The starting design is a 94-residue helical minibinder that lays its third and fourth helices against a bacterial acylphosphatase. Every structure and every effect on binding described here comes from a prediction model, not from a laboratory measurement.

Target sequence: MKQYHIIVSGIVQGVGFRYFTLLTAKDYDIHGWVRNLVNGDVEIVAQGTEEALDHFLGKIRIGPKYSRINHVEVNTQVATEYKNFTIK

Starting binder sequence: SEELAEKIREKFIESADAIKNGDFEKAKKILKEIIELAGDNEELYDDLADGVNLILGKIDEVESKEDLSEKEKSERVSKIVNLTIEIPDELLKQ

Here is the predicted structure of the unmutated complex.
């Protein structure tokens, strides 16, 4: 079980990114959360198996149709207990 | 308000029915109406736009794929809408 902190930059707010992230998390059994940051970025905490996280990140790097992703920063965290995936 | 939350949910369900029937033009019209329900509430507008634009983007994606049947197009969009319908309640707790 691994946990990532992810920052997505670009045209990523108001384009369905938070909902895209939630649906992708459900597809791969990822727990954690997603939120919009004041600076225009999207912040994600994602917890799952390493394989599930790799698939999840692959989808996040593509994003929903109307997004334009400039950068995805990923850092490993100490895993904490999450039982679902939510939008904050 | 609780009345607004119910109206938004009803509109999402109506759009889902249109998508299931393959009527993407009707679905898009209903989805755009959902955003208008936010009025002057900027936070609600941003949240509704996020959900609606996910669905509109998916419709545009499947409509551009000439090798998909109409049934396949409806199924792919319906999956996204059905998962999104559960979310409006969360948006309106604020």
């Amino acid at each position: 079980m691994k946990q990532y902190h992810i920052i997505v930059s670009g045209i990523v707010q108001g384009v369905g990114f938070r909902y895209f992230t939630l649906l992708t998390a459900k597809d791969y059994d990822i727990h954690g959360w997603v939120r919009n940051l004041v600076n225009g970025d999207v912040e994600i905490v994602a917890q799952g198996t390493e394989e599930a996280l790799d698939h999840f990140l692959g989808k996040i790097r593509i994003g929903p149709k109307y997004s334009r992703i400039n950068h995805v920063e990923v850092n490993t965290q100490v895993a904490t207990e999450y039982k679902n995936f939510t939008i904050k | 308000s609780e009345e607004l939350a119910e109206k938004i949910r009803e509109k999402f369900i109506e759009s889902a029915d249109a998508i299931k029937n393959g009527d993407f033009e009707k679905a898009k019209k209903i989805l755009k109406e959902i955003i208008e329900l936010a009025g002057d509430n900027e936070e609600l507008y941003d949240d509704l736009a996020d959900g609606v634009n996910l669905i509109l983007g998916k419709i545009d994606e499947v409509e551009s794929k000439e090798d998909l049947s109409e049934k396949e197009k409806s199924e792919r969009v319906s999956k996204i809408v059905n998962l999104t319908i559960e979310i409006p309640d969360e948006l309106l707790k604020q």

On binder helix 3, Asp50 hydrogen-bonds to the target backbone from Val15 to Arg18, where a loop runs into a helix, and both Asp47 and Asp50 form salt bridges with target Arg18. Binder Leu54 rests on the target's Tyr19 and Phe20, while binder Asn53, Leu56 and Asp60 gather around target Tyr66. Helix 4 covers the target's Tyr19, Leu22 and Leu23 with aliphatic side chains, and its Glu86 pairs with target Lys26. The starting design serves as the first running best.

## Design 1: D46G

D46G leaves predicted binding essentially unchanged. Binder Asp46, on helix 3, only grazes target Arg18, and glycine does the same, so in this pose there is little interaction to lose. The mutation is not kept.

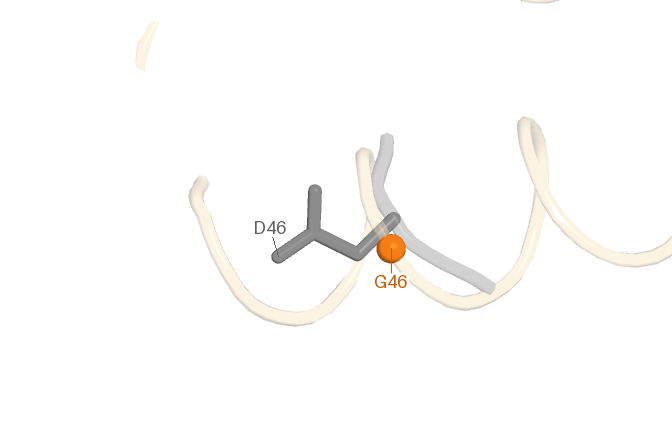
D46G, with no target residue near enough to draw; close-ups show the old side chain in gray, the new one in orange and target residues in blue. Dashes in these pictures mark polar contacts in a single prediction; the text counts only contacts that most of the models share.

## Design 2: E86R

E86R is predicted to be harmless, but brings no gain and is set aside. Binder Glu86 on helix 4 forms a salt bridge with target Lys26, whereas arginine finds no lasting partner. The ion pair appears dispensable, as solvent-exposed ones often are.

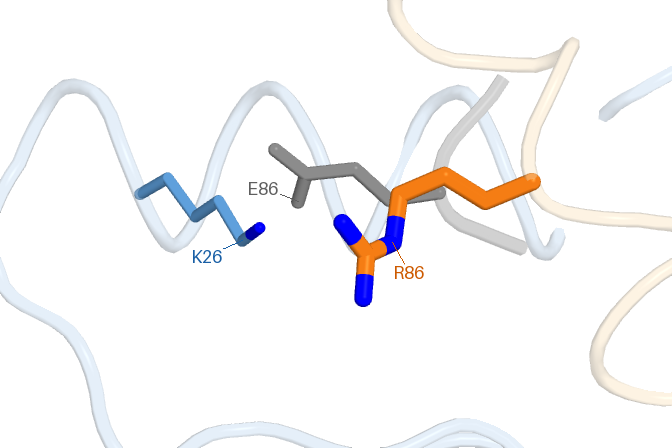
E86R beside target Lys26.

## Design 3: L91Q

With L91Q, predicted binding stays about the same. Binder Leu91, late in helix 4, lies against target Tyr19, and glutamine gives up that contact, which suggests it contributes little. The running best retains leucine.

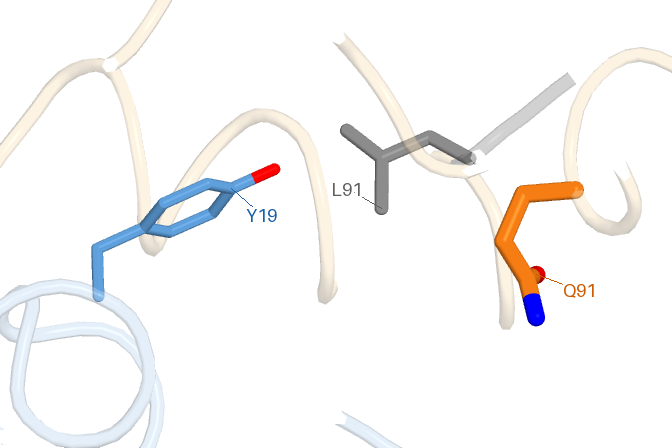
L91Q beside target Tyr19.

## Design 4: D47E+D60G

D47E+D60G is a far poorer predicted binder. In the running best, binder Asp47 pairs with target Arg18, while Asp60 lies against target Tyr66 and hydrogen-bonds to it. The variant cannot be placed reliably on the target. Glutamate keeps the charge at greater length, whereas glycine removes a side chain and can weaken a helix, but the two effects cannot be separated here.

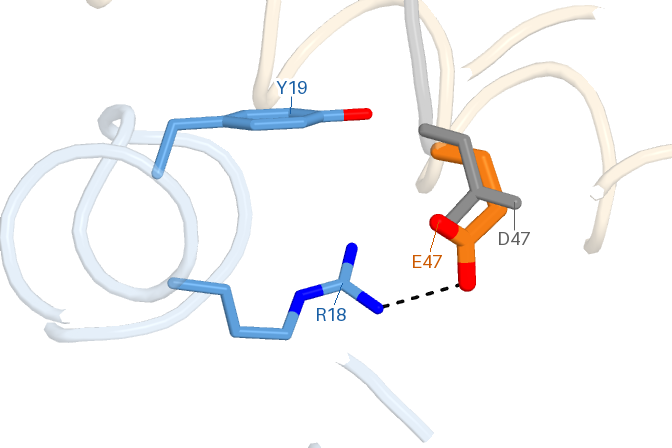
The D47E mutation with target Arg18 and Tyr19.

## Design 5: G57I

G57I sharply reduces predicted binding. Binder Gly57 on helix 3 lightly brushes the target loop at Lys65 and Tyr66, and with isoleucine the model finds no convincing complex. Glycine's faint contact may conceal a tight fit, with no room for a branched side chain.

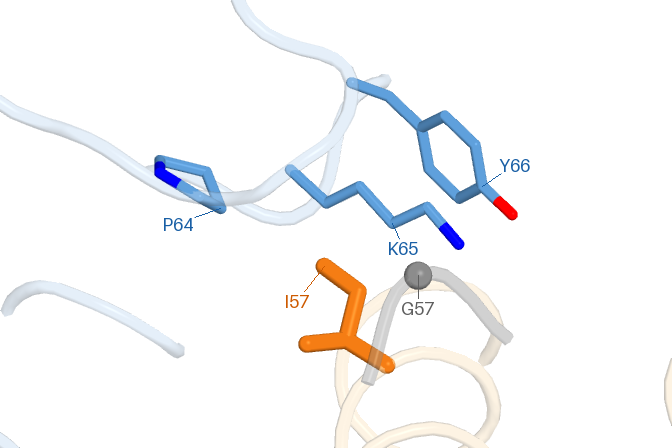
G57I with target Pro64, Lys65 and Tyr66.

## Design 6: D47I+I87V

D47I+I87V improves predicted binding and becomes the running best. Binder residue 47 trades its salt bridge with target Arg18 for nonpolar contact with the target's Tyr19 and Ile87. The binder's own residue 87, shortened to valine, leaves target Leu22 and only skims Tyr19.

Nearby, binder Asp46 now pairs with target Arg18, and binder Thr84 meets target Tyr19. The design thus seems to gain hydrophobic cover while handing the salt bridge to a neighbor, though neither mutation can be credited alone.

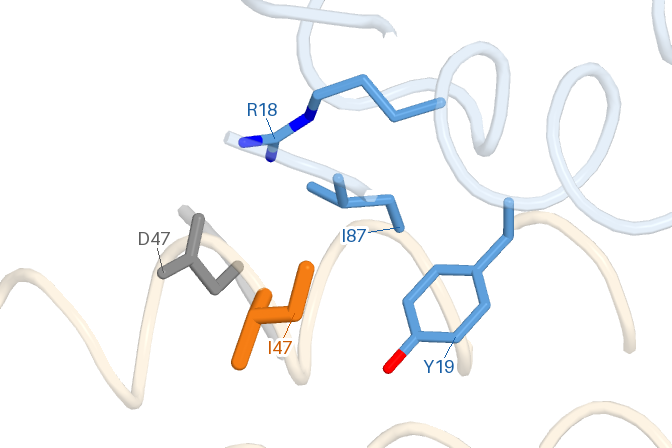
The D47I mutation with target Arg18, Tyr19 and Ile87.

## Design 7: D46N

D46N is predicted to be harmful. Binder Asp46 now holds target Arg18 by a salt bridge and a backbone hydrogen bond, while neutral asparagine merely grazes the target's Gly14 and Arg18. Binder Ile47 also loses its nonpolar contacts, and Asp50 its bond to the backbone of target Tyr19. Glycine was tolerated here earlier, so the charge probably matters only now that Asp47 is gone and Asp46 engages the arginine.

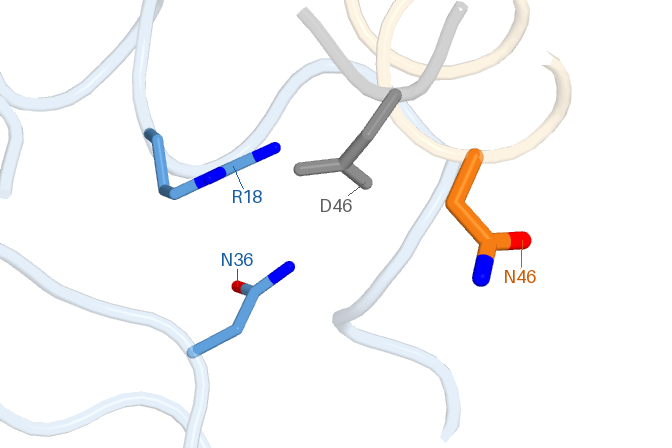
D46N with target Arg18 and Asn36.

## Design 8: G57E

G57E is greatly inferior to the running best by the score. Binder Gly57 sits beside the target's Lys65 and Tyr66, and although glutamate could in principle pair with the lysine, no dependable binding mode emerges. As with isoleucine, lack of space is a plausible cause.

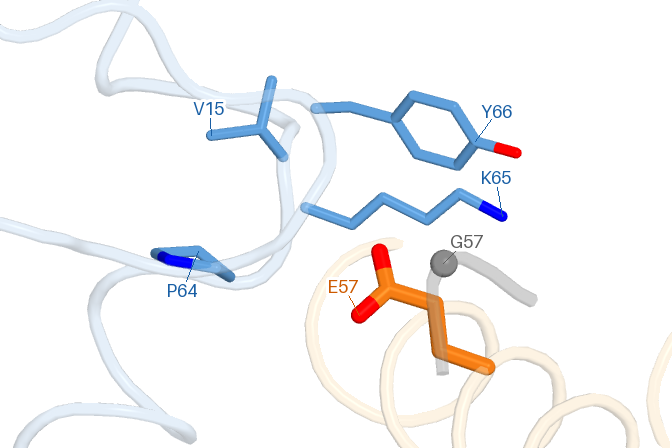
G57E with target Val15, Pro64, Lys65 and Tyr66.

## Design 9: G57D

Predicted binding is severely reduced by G57D. The shorter acid also leaves the binder without a credible placement. Since nonpolar and charged replacements fare alike, the likely problem is side-chain bulk where helix 3 passes the target's Lys65 and Tyr66.

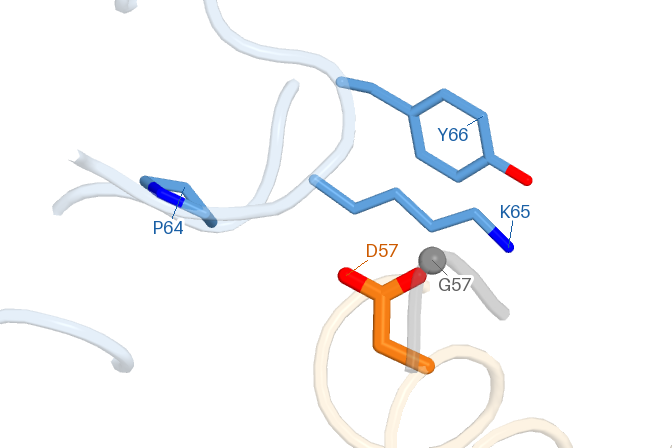
G57D with target Pro64, Lys65 and Tyr66.

## Design 10: D50V

D50V makes a much poorer predicted binder. In the running best, binder Asp50 hydrogen-bonds to the backbone of the target's Gly16, Arg18 and Tyr19 and forms a salt bridge with Arg18. Exposed backbone NH groups at the start of a helix make a natural site for an anion. Valine offers neither charge nor hydrogen-bond acceptors in its side chain, which probably explains why the model no longer settles on a complex.

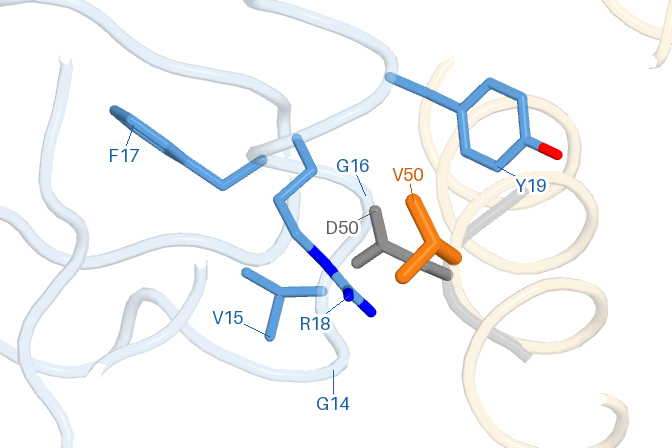
D50V, laid onto the earlier design's pose, with the target stretch from Gly14 to Tyr19.

## Design 11: I47E

I47E is inferior by the score. Binder Ile47 lies against the target's Tyr19 and Ile87, while glutamate instead forms a salt bridge with Arg18 and a hydrogen bond to Tyr19. Binder Asp46 then loses its own salt bridge, and Asp50 its bond to the Tyr19 backbone. The two acids at 46 and 47 may compete for one arginine, so the new polar contacts do not repay the lost packing.

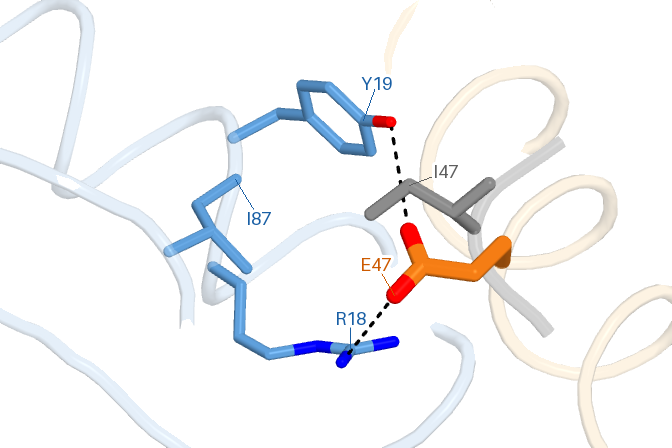
I47E with target Arg18, Tyr19 and Ile87.

## Design 12: L54F

L54F is predicted to be helpful and is carried forward as the running best. Binder Leu54, in the middle of helix 3, touches the target's Tyr19 and Phe20. Phenylalanine keeps both and reaches Gly16 too, its broad ring presumably filling this aromatic patch more completely. Binder Asp46 also gains a hydrogen bond to target Asn36, while Asp50 gives up its bond to the backbone of target Tyr19.

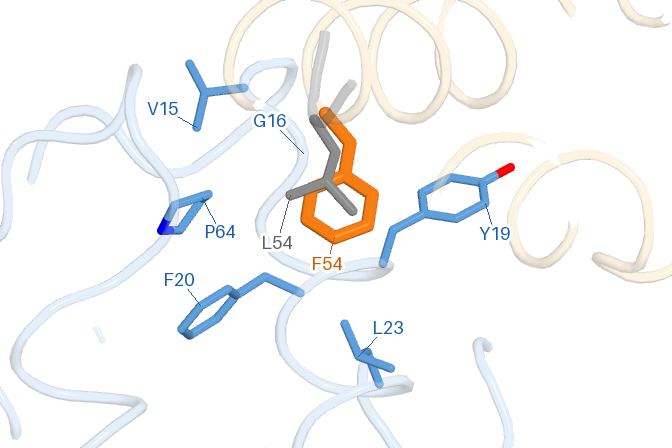
L54F with target residues including Gly16, Tyr19 and Phe20.

## Design 13: D46E+D50L

D46E+D50L is predicted to be very harmful. Binder Asp46 had engaged the target's Arg18 and Asn36, and Asp50 both Arg18 and the backbone from Val15 to Arg18. The variant yields no trustworthy complex. Loss of the Asp50 carboxylate would fit the result with valine, but the longer acid at 46 may also contribute.

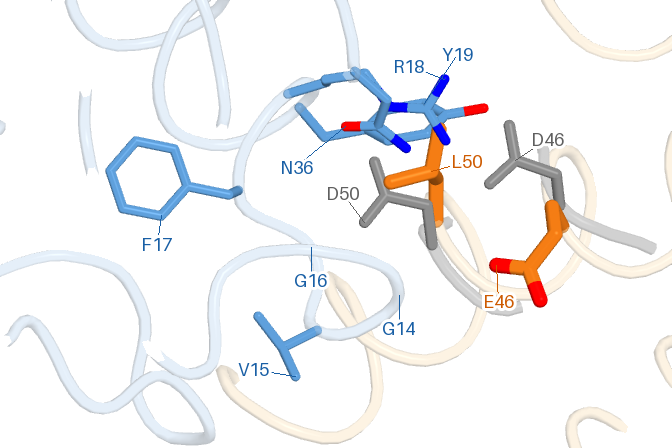
D46E+D50L, laid onto the earlier design's pose, with target Gly14 to Tyr19 and Asn36.

## Design 14: P88A

Predicted binding is about the same with P88A, which is not adopted. Neither proline nor alanine at this helix 4 position holds a contact with the target. Elsewhere, binder Phe54, Glu61 and Glu90 gain contacts with target Leu23, Lys65 and Leu22, respectively, while binder Ile47 and Thr84 leave target Tyr19. The gains and losses appear to cancel.

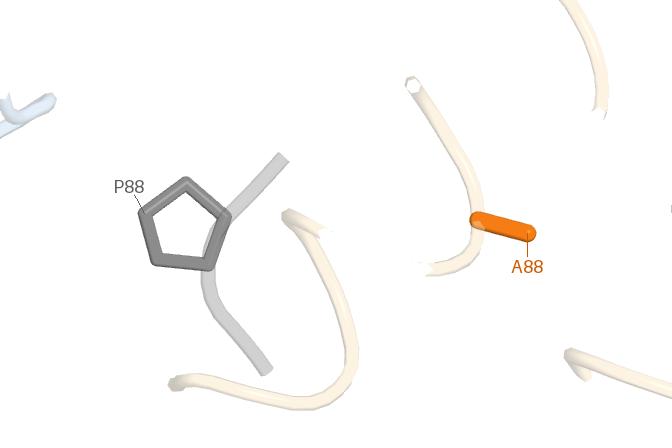
P88A, with the old binder laid onto the new pose and no target residue near enough to draw.

## Design 15: F54H+G57A

F54H+G57A is far inferior by the score. Binder Phe54 had covered the target's Gly16, Tyr19 and Phe20, with Gly57 close to Lys65 and Tyr66, and the variant has no reliable docked structure. Histidine brings polarity to a nonpolar patch, and alanine adds a methyl group where space seems scarce. Either or both could be responsible.

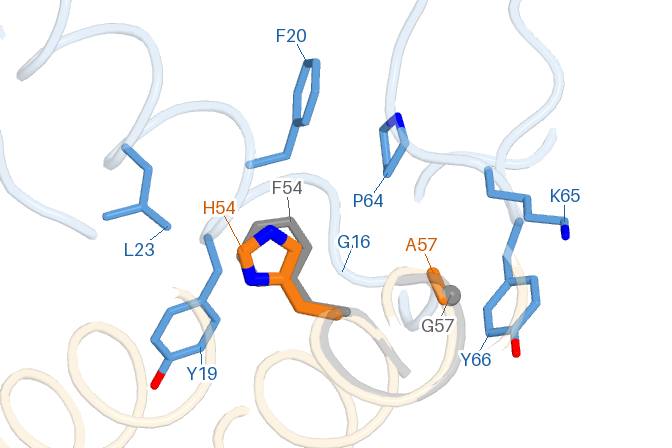
F54H+G57A with target residues including Tyr19, Phe20, Lys65 and Tyr66.

## Design 16: T84V

T84V gives a better predicted binder, which takes over as the running best. Threonine and valine at this helix 4 position both rest on target Tyr19, and binder Phe54 now also reaches target Leu23. Exchanging a hydroxyl for a methyl preserves the shape while probably suiting the face of the tyrosine ring better.

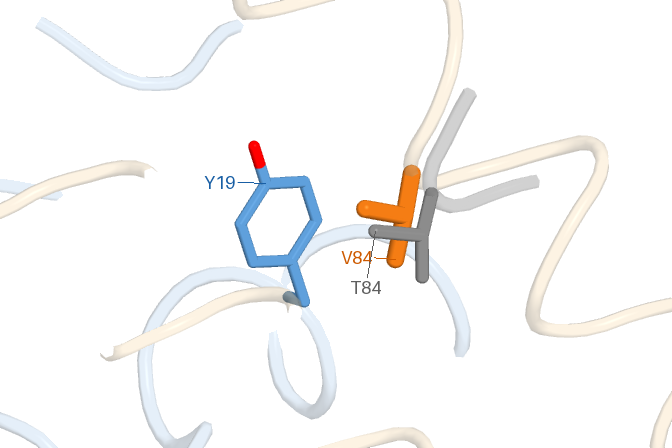
T84V beside target Tyr19.

## Design 17: E90Q

E90Q is predicted to be harmless and offers no advantage, so glutamate stays. Neither side chain at this position on binder helix 4 keeps hold of the target, and the charge seems unimportant.

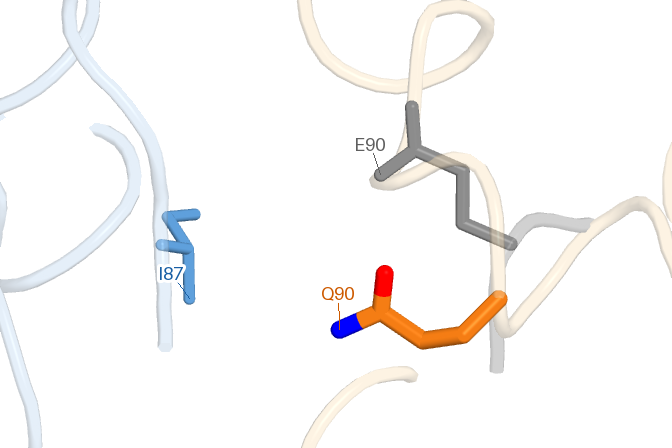
E90Q near target Ile87.

## Design 18: E6K

Under E6K, predicted binding is effectively unchanged, and the running best stands. Binder residue 6 lies on helix 1, away from the interface, and has no persistent target contact with either charge.

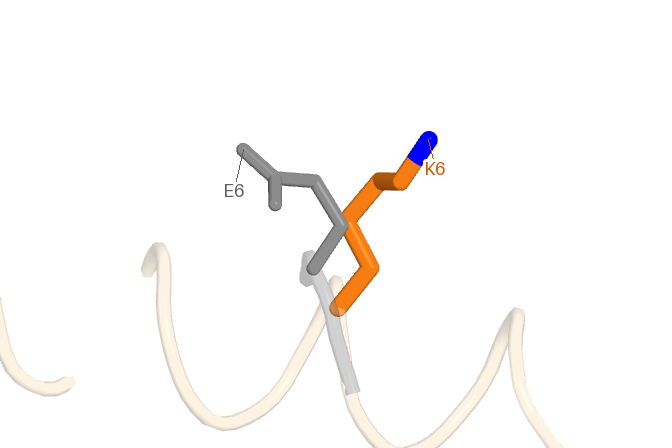
E6K, with no target residue near enough to draw.

## Design 19: F54W

F54W reduces predicted binding. Binder Phe54 now touches the target's Gly16, Tyr19, Phe20, Leu23 and Pro64. Tryptophan keeps all but Pro64, and a salt bridge between binder Lys79 and target Asp27 also disappears. The larger ring may overfill the site and shift the binder, and phenylalanine is retained.

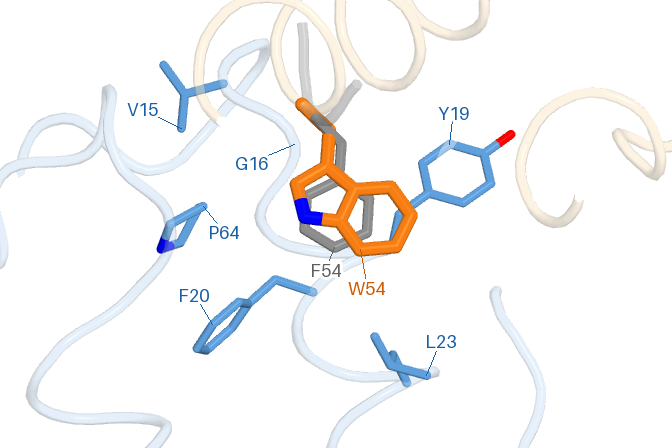
F54W with target Gly16, Tyr19, Phe20, Leu23 and Pro64.

## What the target asks of a binder

The best design overall is design 16, which carries D47I+L54F+T84V+I87V and is a far better predicted binder than the starting design.

Final binder sequence: SEELAEKIREKFIESADAIKNGDFEKAKKILKEIIELAGDNEELYDILADGVNFILGKIDEVESKEDLSEKEKSERVSKIVNLVIEVPDELLKQ

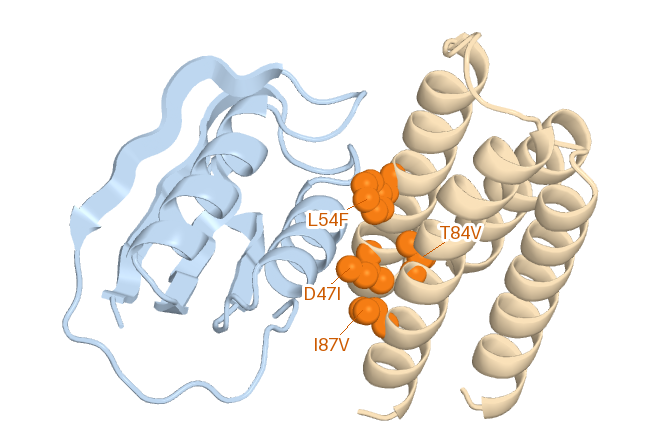
The final complex, with the target in pale blue, the binder in pale orange and the side chains that differ from the start as orange spheres.

The predictions favor a polar anchor on helix 3. Binder Asp50 fits against the target backbone from Val15 to Arg18 and pairs with Arg18, supported by Asp46, which bridges the target's Arg18 and Asn36. Farther along, binder Asn53, Leu56 and Asp60 meet target Tyr66, though none is tested alone.

Beside this anchor, the predictions favor nonpolar cover for target Tyr19, supplied by binder Ile47, Phe54, Val84 and Val87, while Leu83 lies over the target's Leu22, Leu23 and Lys26. Size matters at binder position 54, where phenylalanine outperforms both leucine and tryptophan. Position 57 is best left as glycine, apparently so that the helix can lie close to the target's Lys65 and Tyr66.

Mutations at binder positions 6, 86, 88, 90 and 91 make little predicted difference in the designs tried. The changes to avoid, by these predictions, are a nonpolar residue at 50, added bulk at 57, tryptophan at 54, glutamate in place of Ile47, and loss of the charge at 46 once it pairs with target Arg18.